# Designing a nanobody against phosphoribosylpyrophosphate synthetase

The target is phosphoribosylpyrophosphate synthetase from Bacteroidota, possibly a single domain of it.

Target sequence: MEYPETTLSETLNLLRKEGYLYDFNLRENLLHCSHNGEAFGPEDLVIDRVFRFEGDSNPDDAAVLYAISSPKVGLKGVLVDGFGISSNEDQHTWLAQVQKA

Starting nanobody, numbered sequentially along the chain: QVQLVETGGGSVQAGDSLTLSCAASERTDSGFIMGWYRQVPGKEREPVAALIPATGVTNYADSVEGRFTISRDNAKNTMYLRMSSLKPEDTAVYYCAALMLGDSGKLKRYWGQGTQVTVSS

Folding the sequences together gives this model.
């Protein structure tokens, strides 16, 4: 777990330079790539890095940025969580199935 | 302290469209996550739609996917929720919210006051 001293935008800029060019969202039990419409199951992915942005007075206000790669397809991208569209438990459970680097 | 003000709520019939607006008192382009929640009396607030300003990525609750669209106008500091094909079960108080970096370097979630949407069959 990494705790950056910088903003989400600065962290994303660094990851872009490392080749994490795509943006993901988790819906319907698949990780969707917003740029090309591809969707991935957890078995197709690797979580490379995790960045946590802590909440100030409410721990539920935290946000997490995941750097994720698909070795089979050669895609690298990011997933941002912190709004509860998938509940934190549902997203955490889904991401727990993903291999960590 | 950012203040959020929702407008655009009202009463409509099933199948109608309605667009909600959320004006922010300060710039939100450095915000982490912005979006809309809704609450039916006696139930917990549930997330409806989210937008990540830094990437433009949007996410939607399953119940609204394909019917609702979240967007943002950076120049006007305003977020929108376009709701189409409205159903009676979409009846709720709708809240906009922004998760932003506070003075401590940690995140704080800010809420609007809510706007009522009522959908009649």
């Amino acid at each position: 777990m990494e705790y950056p001293e910088t903003t989400l935008s600065e962290t994303l800029n660094l990851l872009r330079k490392e080749g994490y060019l795509y943006d993901f969202n988790l819906r319907e039990n698949l990780l969707h790539c917003s740029h090309n419409g591809e969707a991935f199951g957890p078995e197709d992915l690797v979580i490379d890095r995790v960045f946590r942005f802590e909440g100030d007075s409410n721990p539920d206000d935290a946000a997490v940025l995941y750097a994720i790669s698909s070795p089979k397809v050669g895609l690298k991208g990011v997933l941002v969580d912190g709004f509860g569209i998938s509940s934190n438990e549902d997203q955490h459970t889904w991401l727990a199935q993903v291999q960590k680097a | 302290q950012v203040q959020l003000v929702e407008t655009g709520g009202g009463s409509v019939q099933a199948g109608d469209s309605l667009t909600l607006s959320c004006a922010a008192s300060e710039r939100t382009d450095s915000g982490f996550i912005m979006g809309w929640y809704r609450q039916v009396p006696g139930k917990e607030r549930e997330p409806v739609a989210a937008l990540i300003p830094a990437t433009g990525v949007t996410n939607y609750a399953d119940s609204v996917e394909g019917r609702f669209t979240i967007s943002r106008d950076n120049a006007k500091n305003t977020m929108y929720l376009r709701m189409s094909s409205l159903k009676p079960e979409d009846t709720a108080v709708y809240y906009c919210a922004a998760l932003m970096l506070g003075d401590s370097g940690k995140l704080k979630r800010y809420w609007g006051q809510g706007t009522q949407v009522t959908v009649s069959s």

Every structure and outcome here is a computed prediction, with no binding experiment behind it.

1. Gly31Thr ranks about the same as the starting design, our first reference. Neither glycine nor threonine makes a steady contact with the target from this CDR1 position, which probably explains the indifference. The reference stays.

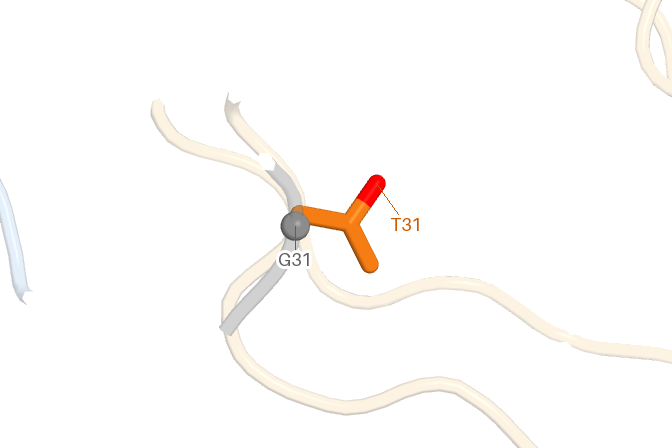
Gly31Thr, with the old side chain gray and the new one orange; target residues, blue in these close-ups, are too distant to appear here. The close-ups each come from a single predicted structure, whose polar contacts are dashed; only those that persist from model to model count as bonds in the text.

2. Ala50Leu/Arg109Asn ranks far worse, and its complex cannot be modelled with confidence. In the reference, CDR2's Ala50 sits against target Phe83, while CDR3's Arg109 forms a salt bridge with target Asp61 and hydrogen bonds to the backbone of target Gly82. Leucine may crowd the phenyl ring, and asparagine lacks arginine's reach and charge. Either could be responsible.

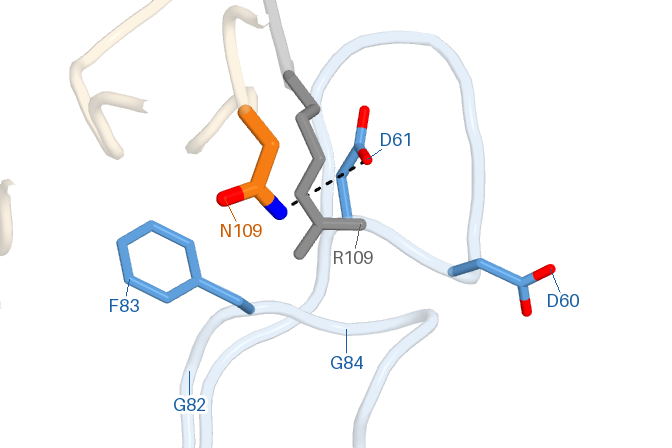
Arg109Asn near target Asp60, Asp61, Gly82 and Phe83.

3. Lys106Ser is expected to reduce affinity. Lys106 in CDR3 lies along target Glu54, Gly55 and Asp56, an acidic loop that suits a long, positive side chain. The variant has no reliable binding geometry to inspect, but serine plausibly gives up both surface coverage and favorable charge.

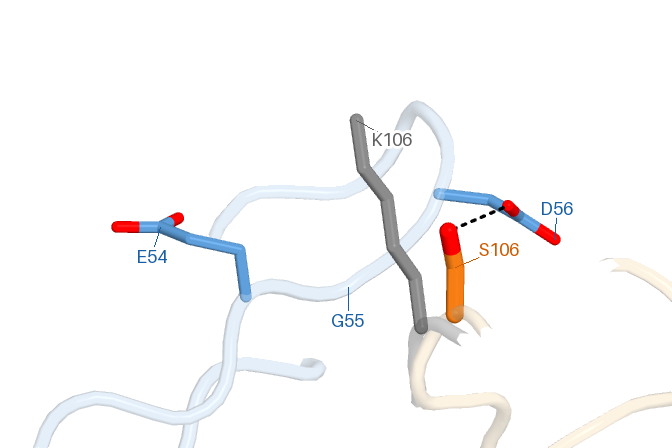
Lys106Ser beside target Glu54, Gly55 and Asp56.

4. Ile33Asp/Leu101Asp/Ser104His/Leu107Ile leaves the ranking essentially unchanged. Asp101 gains hydrogen bonds to target Ser9 and the backbone of Leu8 and Ser9, and Ile107 retains leucine's main contacts. However, Asp33 loses isoleucine's packing against target Val80, Gly82 and Phe83, and His104 drops serine's hydrogen bond to target Asp56. The binder's Tyr37 and Ala50 also stop packing with target Phe83. Gains and losses may cancel, and the reference stands.

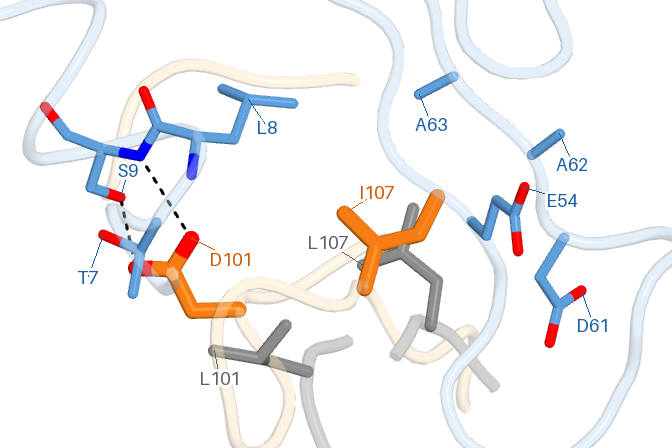
Leu107Ile and Leu101Asp with target Thr7, Leu8, Ser9, Glu54 and Asp61 to Ala63.

5. With Leu107Gly, the design ranks far worse and its placement on the target becomes uncertain. Leu107 nestles against target Phe53, Ala62 and Ala63, while its backbone pairs with target Glu54 and Asp56. Glycine could in principle make those backbone bonds, but it removes the hydrophobic side chain and loosens the loop. This position looks like an anchor.

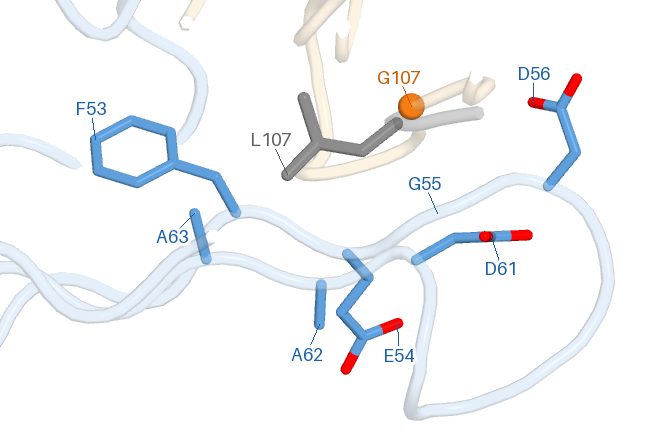
Leu107Gly among target Phe53 to Asp56 and Asp61 to Ala63.

6. Phe32Ser/Ser104Asn/Lys106Leu/Arg109Lys ranks worse, with no dependable model of the complex. It removes the CDR1 ring that meets target Leu8, Phe53 and Ala63, and alters the binder's contacts with target Asp56 and Asp61. Lysine preserves the charge at 109 but offers fewer hydrogen bond donors than arginine. The cost cannot be assigned to any one mutation.

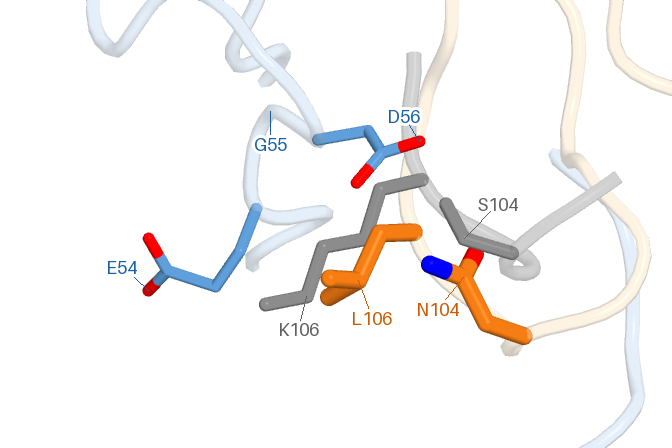
Lys106Leu and Ser104Asn near target Glu54, Gly55 and Asp56.

7. Predicted affinity falls sharply for Ile33Tyr/Ile52Thr/Lys108His/Arg109Gly. Both isoleucines touch target Val80 in the reference, whereas Lys108 only grazes target Asp61. Losing the Arg109 salt bridge is a plausible cause, as is fitting a bulky tyrosine at 33, but the variant's geometry is too uncertain to tell.

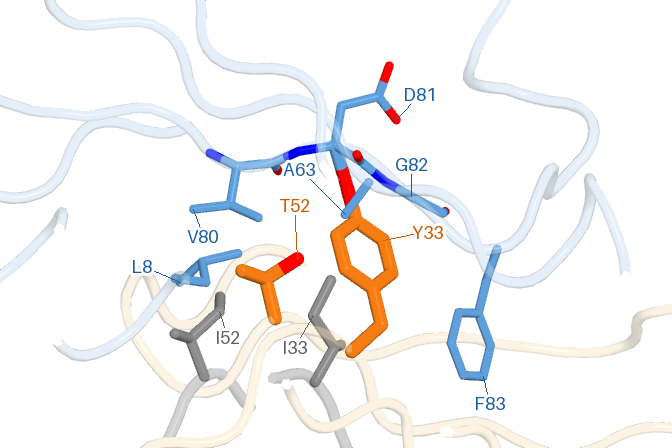
Ile33Tyr and Ile52Thr near target Leu8, Ala63 and Val80 to Phe83.

8. Phe32Met makes no appreciable difference to the ranking, so phenylalanine stays. Its ring rests against target Leu8, Phe53 and Ala63, and methionine holds none of those contacts steadily. The ring therefore seems less important than its snug position suggests.

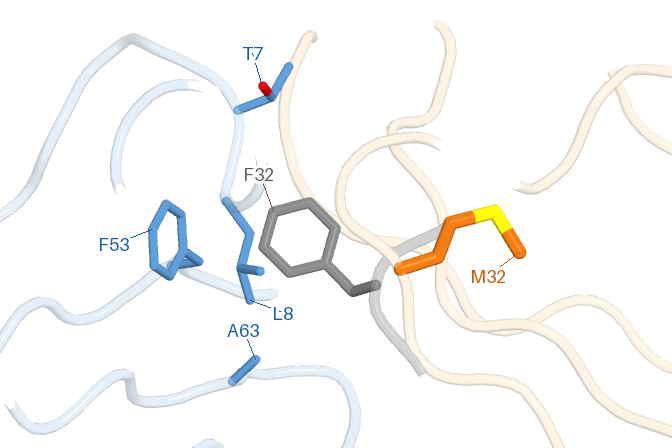
Phe32Met beside target Thr7, Leu8, Phe53 and Ala63.

9. Phe32Leu/Thr55Val is expected to reduce affinity, and no clear binding mode emerges. Thr55 in CDR2 lies against target Asp23, and valine puts a methyl in place of its hydroxyl beside that charge. This could be unfavorable, although the branched leucine at 32 may also fit poorly.

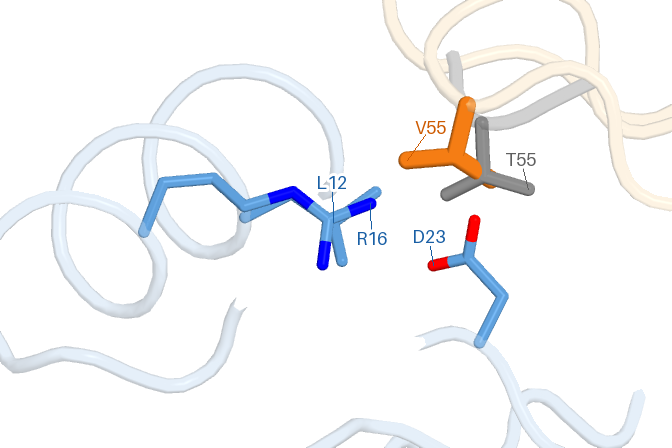
Thr55Val near target Leu12, Arg16 and Asp23.

10. Phe32Asn/Gly35Ser/Leu107Ile/Arg109Lys ranks far worse and cannot be placed reliably. Isoleucine at 107 was accommodated in variant 4, so suspicion leans toward the other changes. Asn32 brings a polar group to a hydrophobic patch, Ser35 adds bulk near target Phe83, and Lys109 may not reproduce arginine's hydrogen bonds.

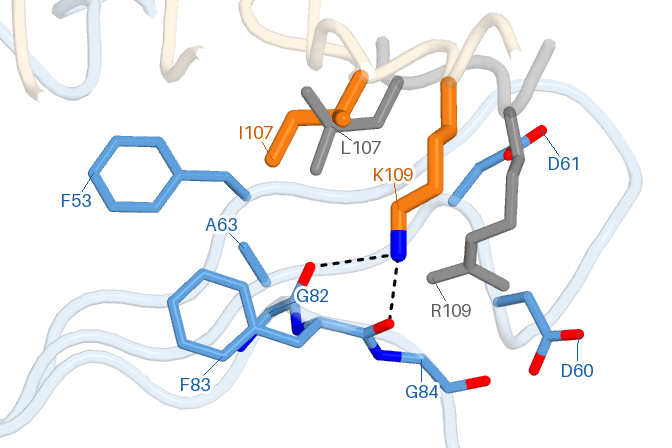
Leu107Ile and Arg109Lys with target Phe53, Asp60, Asp61, Ala63, Gly82 and Phe83.

11. The pair Phe32Asn/Ile52Val also ranks worse, again without a trustworthy complex. Asparagine replaces the ring next to target Leu8 and Phe53, while valine shortens the side chain touching target Val80. Thinning both neighboring contacts may be too much, though their separate effects are unknown.

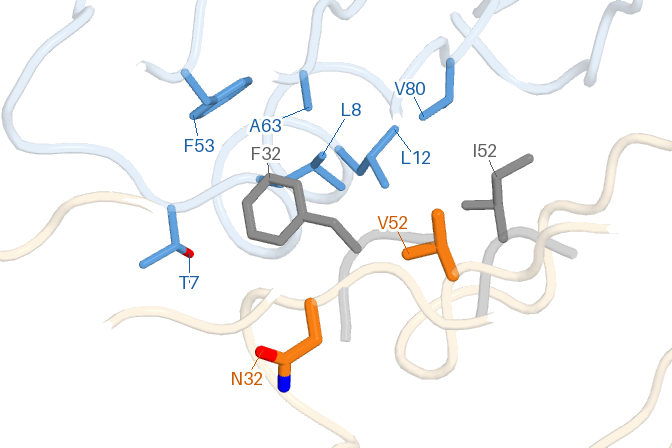
Phe32Asn and Ile52Val near target Leu8, Phe53, Ala63 and Val80.

12. Gly102Leu is expected to enhance affinity and becomes the new reference. Glycine at this CDR3 position has no lasting target contact. Leucine reaches target Asp56, and the binder's Leu107 now also presses against target Asp61. Since leucine cannot bond with a carboxylate, the benefit probably comes from added contact surface or a less flexible loop.

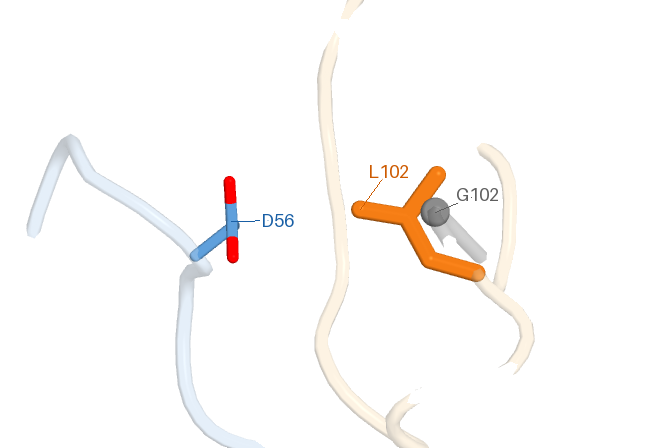
Gly102Leu next to target Asp56.

13. Ala50Val/Leu107Gln/Lys108Ser/Arg109His ranks far worse than the new reference, and its binding mode is unresolved. Glutamine makes the anchor against target Phe53 polar, and the shorter, mostly neutral histidine is a poor substitute in the salt bridge to target Asp61. Valine also adds bulk beside target Phe83 and Ile85. Any of these could contribute.

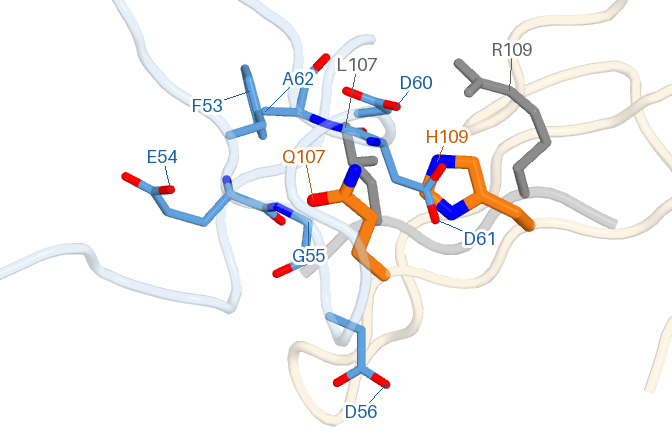
Leu107Gln and Arg109His laid onto the earlier design's pose, with target Phe53 to Asp56 and Asp60 to Ala62.

14. Val57Asn/Leu101Thr ranks better and takes over as the reference. Val57 in CDR2 simply leans on target Asp23 and Asn25. Asparagine keeps the former contact and hydrogen bonds to target Asn25 and Ser34, a good match for this polar surface. The binder's Thr58 gains a backbone hydrogen bond to target Asn25 as Asn59 loses its own bond there. Thr101 touches target Thr7 more lightly than leucine did. Asn57 is the likelier source of the gain, but it is not tested alone.

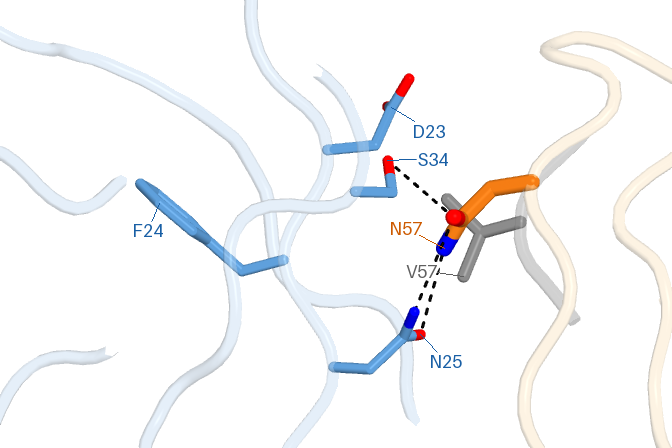
Val57Asn with target Asp23, Phe24, Asn25 and Ser34.

15. Thr28Ser ties with the reference, roughly speaking, and is not carried forward. This is a conservative swap in CDR1, and neither residue engages the target consistently.

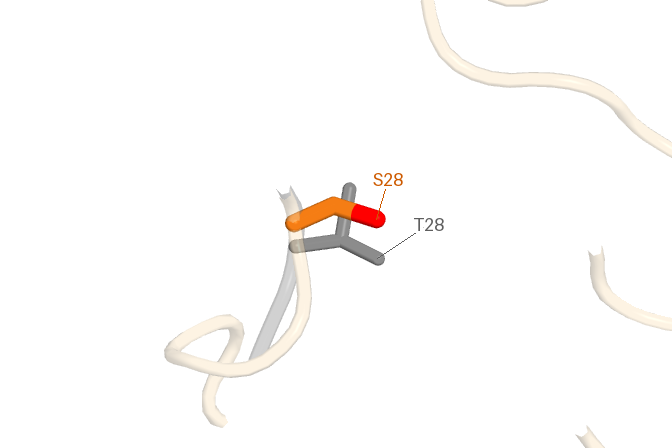
Thr28Ser, with no target residue near enough to be drawn.

16. Gly35Leu/Ala54Tyr/Thr58Tyr/Lys108Arg is expected to reduce affinity. Several light contacts do grow: Leu35 meets target Phe83, Tyr54 covers target Ser9, Leu12 and Asn13, and Arg108 forms a salt bridge with target Asp56. But Tyr58 loses the backbone hydrogen bond to target Asn25, and the binder's Ile33 parts from target Val80. The extra bulk may disturb an existing fit that is worth more than the additions.

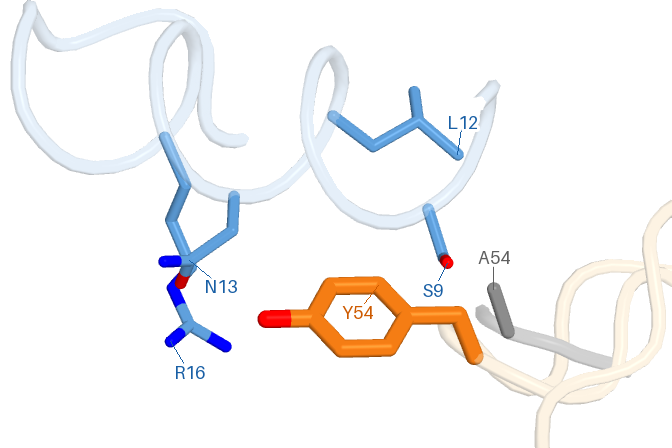
Ala54Tyr beside target Ser9, Leu12, Asn13 and Arg16.

17. Ala97Trp/Leu107His ranks far worse, and the nanobody shifts on the target. His107 keeps the backbone pairing and the contact with target Phe53 but loses target Ala63. Trp97 in CDR3, for all its size, only brushes target Gly82 and Phe83. Framework Tyr37 loses both its hydrogen bond and its packing with target Phe83, and the binder's Ile33 leaves target Val80. New CDR2 contacts with target Phe83 and Leu12 apparently fail to compensate.

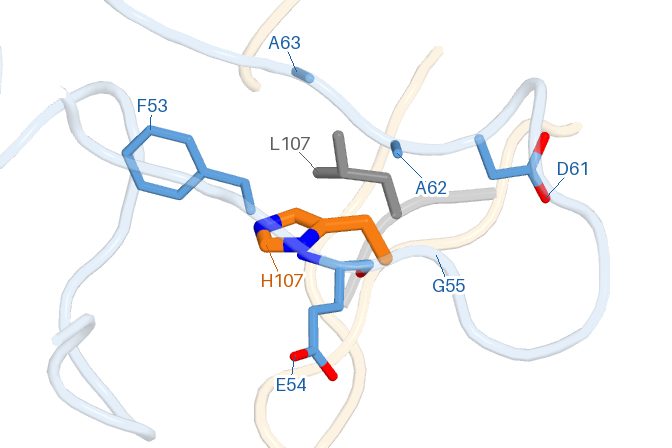
Leu107His among target Phe53 to Gly55 and Asp61 to Ala63.

18. On its own, Ile33Ser ranks worse. Isoleucine spans target Val80, Gly82 and Phe83, while serine keeps only the last. Framework Pro47 also loses touch with target Phe83, and CDR2 packing against target Asp23 and Asn25 loosens. Hydrophobic bulk here seems to help seat the binder, though variant 4 suggests that other changes can offset its loss.

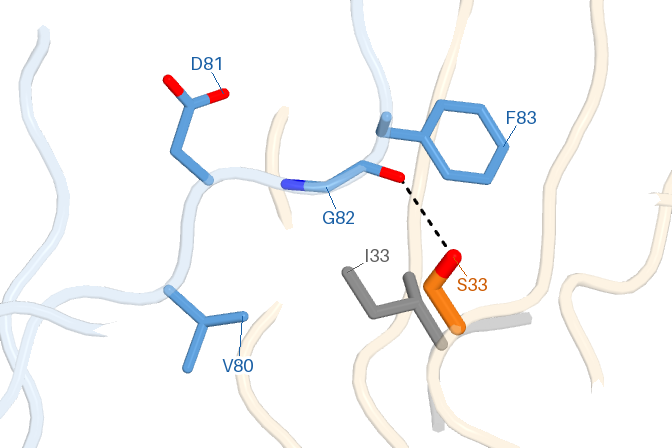
Ile33Ser beside target Val80, Asp81, Gly82 and Phe83.

19. Gly31Thr/Phe32Glu/Ile52Thr/Asp103Pro is expected to enhance affinity and replaces the reference. Glu32 keeps contact with target Leu8 and trades the ring's other hydrophobic contacts for hydrogen bonds to target Ser9, including its backbone. These residues begin a helix, where exposed backbone NH groups welcome a carboxylate. The binder's Ala54 settles against target Ser9 and Leu12, and its Thr55 against Leu12. Thr31 and Thr52 touch the target only lightly, and Pro103 has no steady contact. Glu32 offers an appealing explanation, but the gain belongs to the combination.

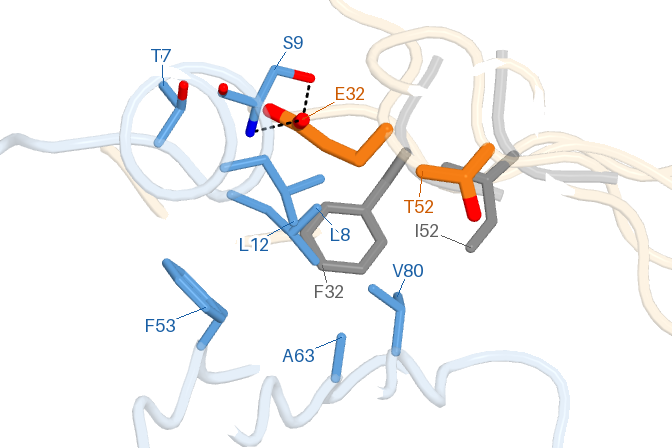
Phe32Glu and Ile52Thr with target Leu8, Ser9, Leu12, Phe53, Ala63 and Val80.

Variant 19 is the best design overall, ranking far better than the start with a confidently predicted interface. It carries Gly31Thr/Phe32Glu/Ile52Thr/Val57Asn/Leu101Thr/Gly102Leu/Asp103Pro.

Final sequence: QVQLVETGGGSVQAGDSLTLSCAASERTDSTEIMGWYRQVPGKEREPVAALTPATGNTNYADSVEGRFTISRDNAKNTMYLRMSSLKPEDTAVYYCAALMTLPSGKLKRYWGQGTQVTVSS

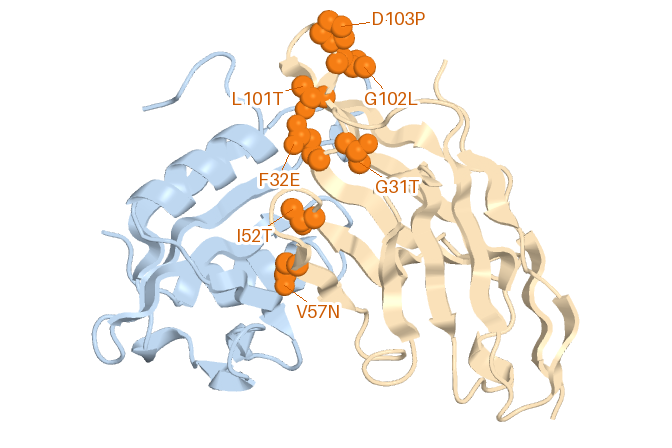
The final complex, with the target pale blue, the binder pale orange and side chains that differ from the start shown as orange spheres.

The predictions favor a CDR3 that grips the target's acidic loops. It needs an aliphatic anchor at 107 against target Phe53, Ala62 and Ala63, with its backbone paired to target Glu54 and Asp56. Lys106 and Leu102 are the preferred partners for the loop around target Asp56. Arg109 at target Asp61 is worth keeping: every variant replacing it ranks worse, although none changes it alone.

Around target Phe83, the models favor hydrophobic Ile33, framework Tyr37 and Pro47, and small residues at binder positions 35, 50 and 97. Polar partners appear to suit the edges, with Asn57 at target Asn25 and Ser34, and Glu32 at target Ser9, though both arrive alongside other mutations.

The predictions argue against removing the side chain at 107, or putting serine at 33 or 106. They also advise caution with polar residues at 107 and added bulk around target Phe83, both of which appear only in combinations that rank worse.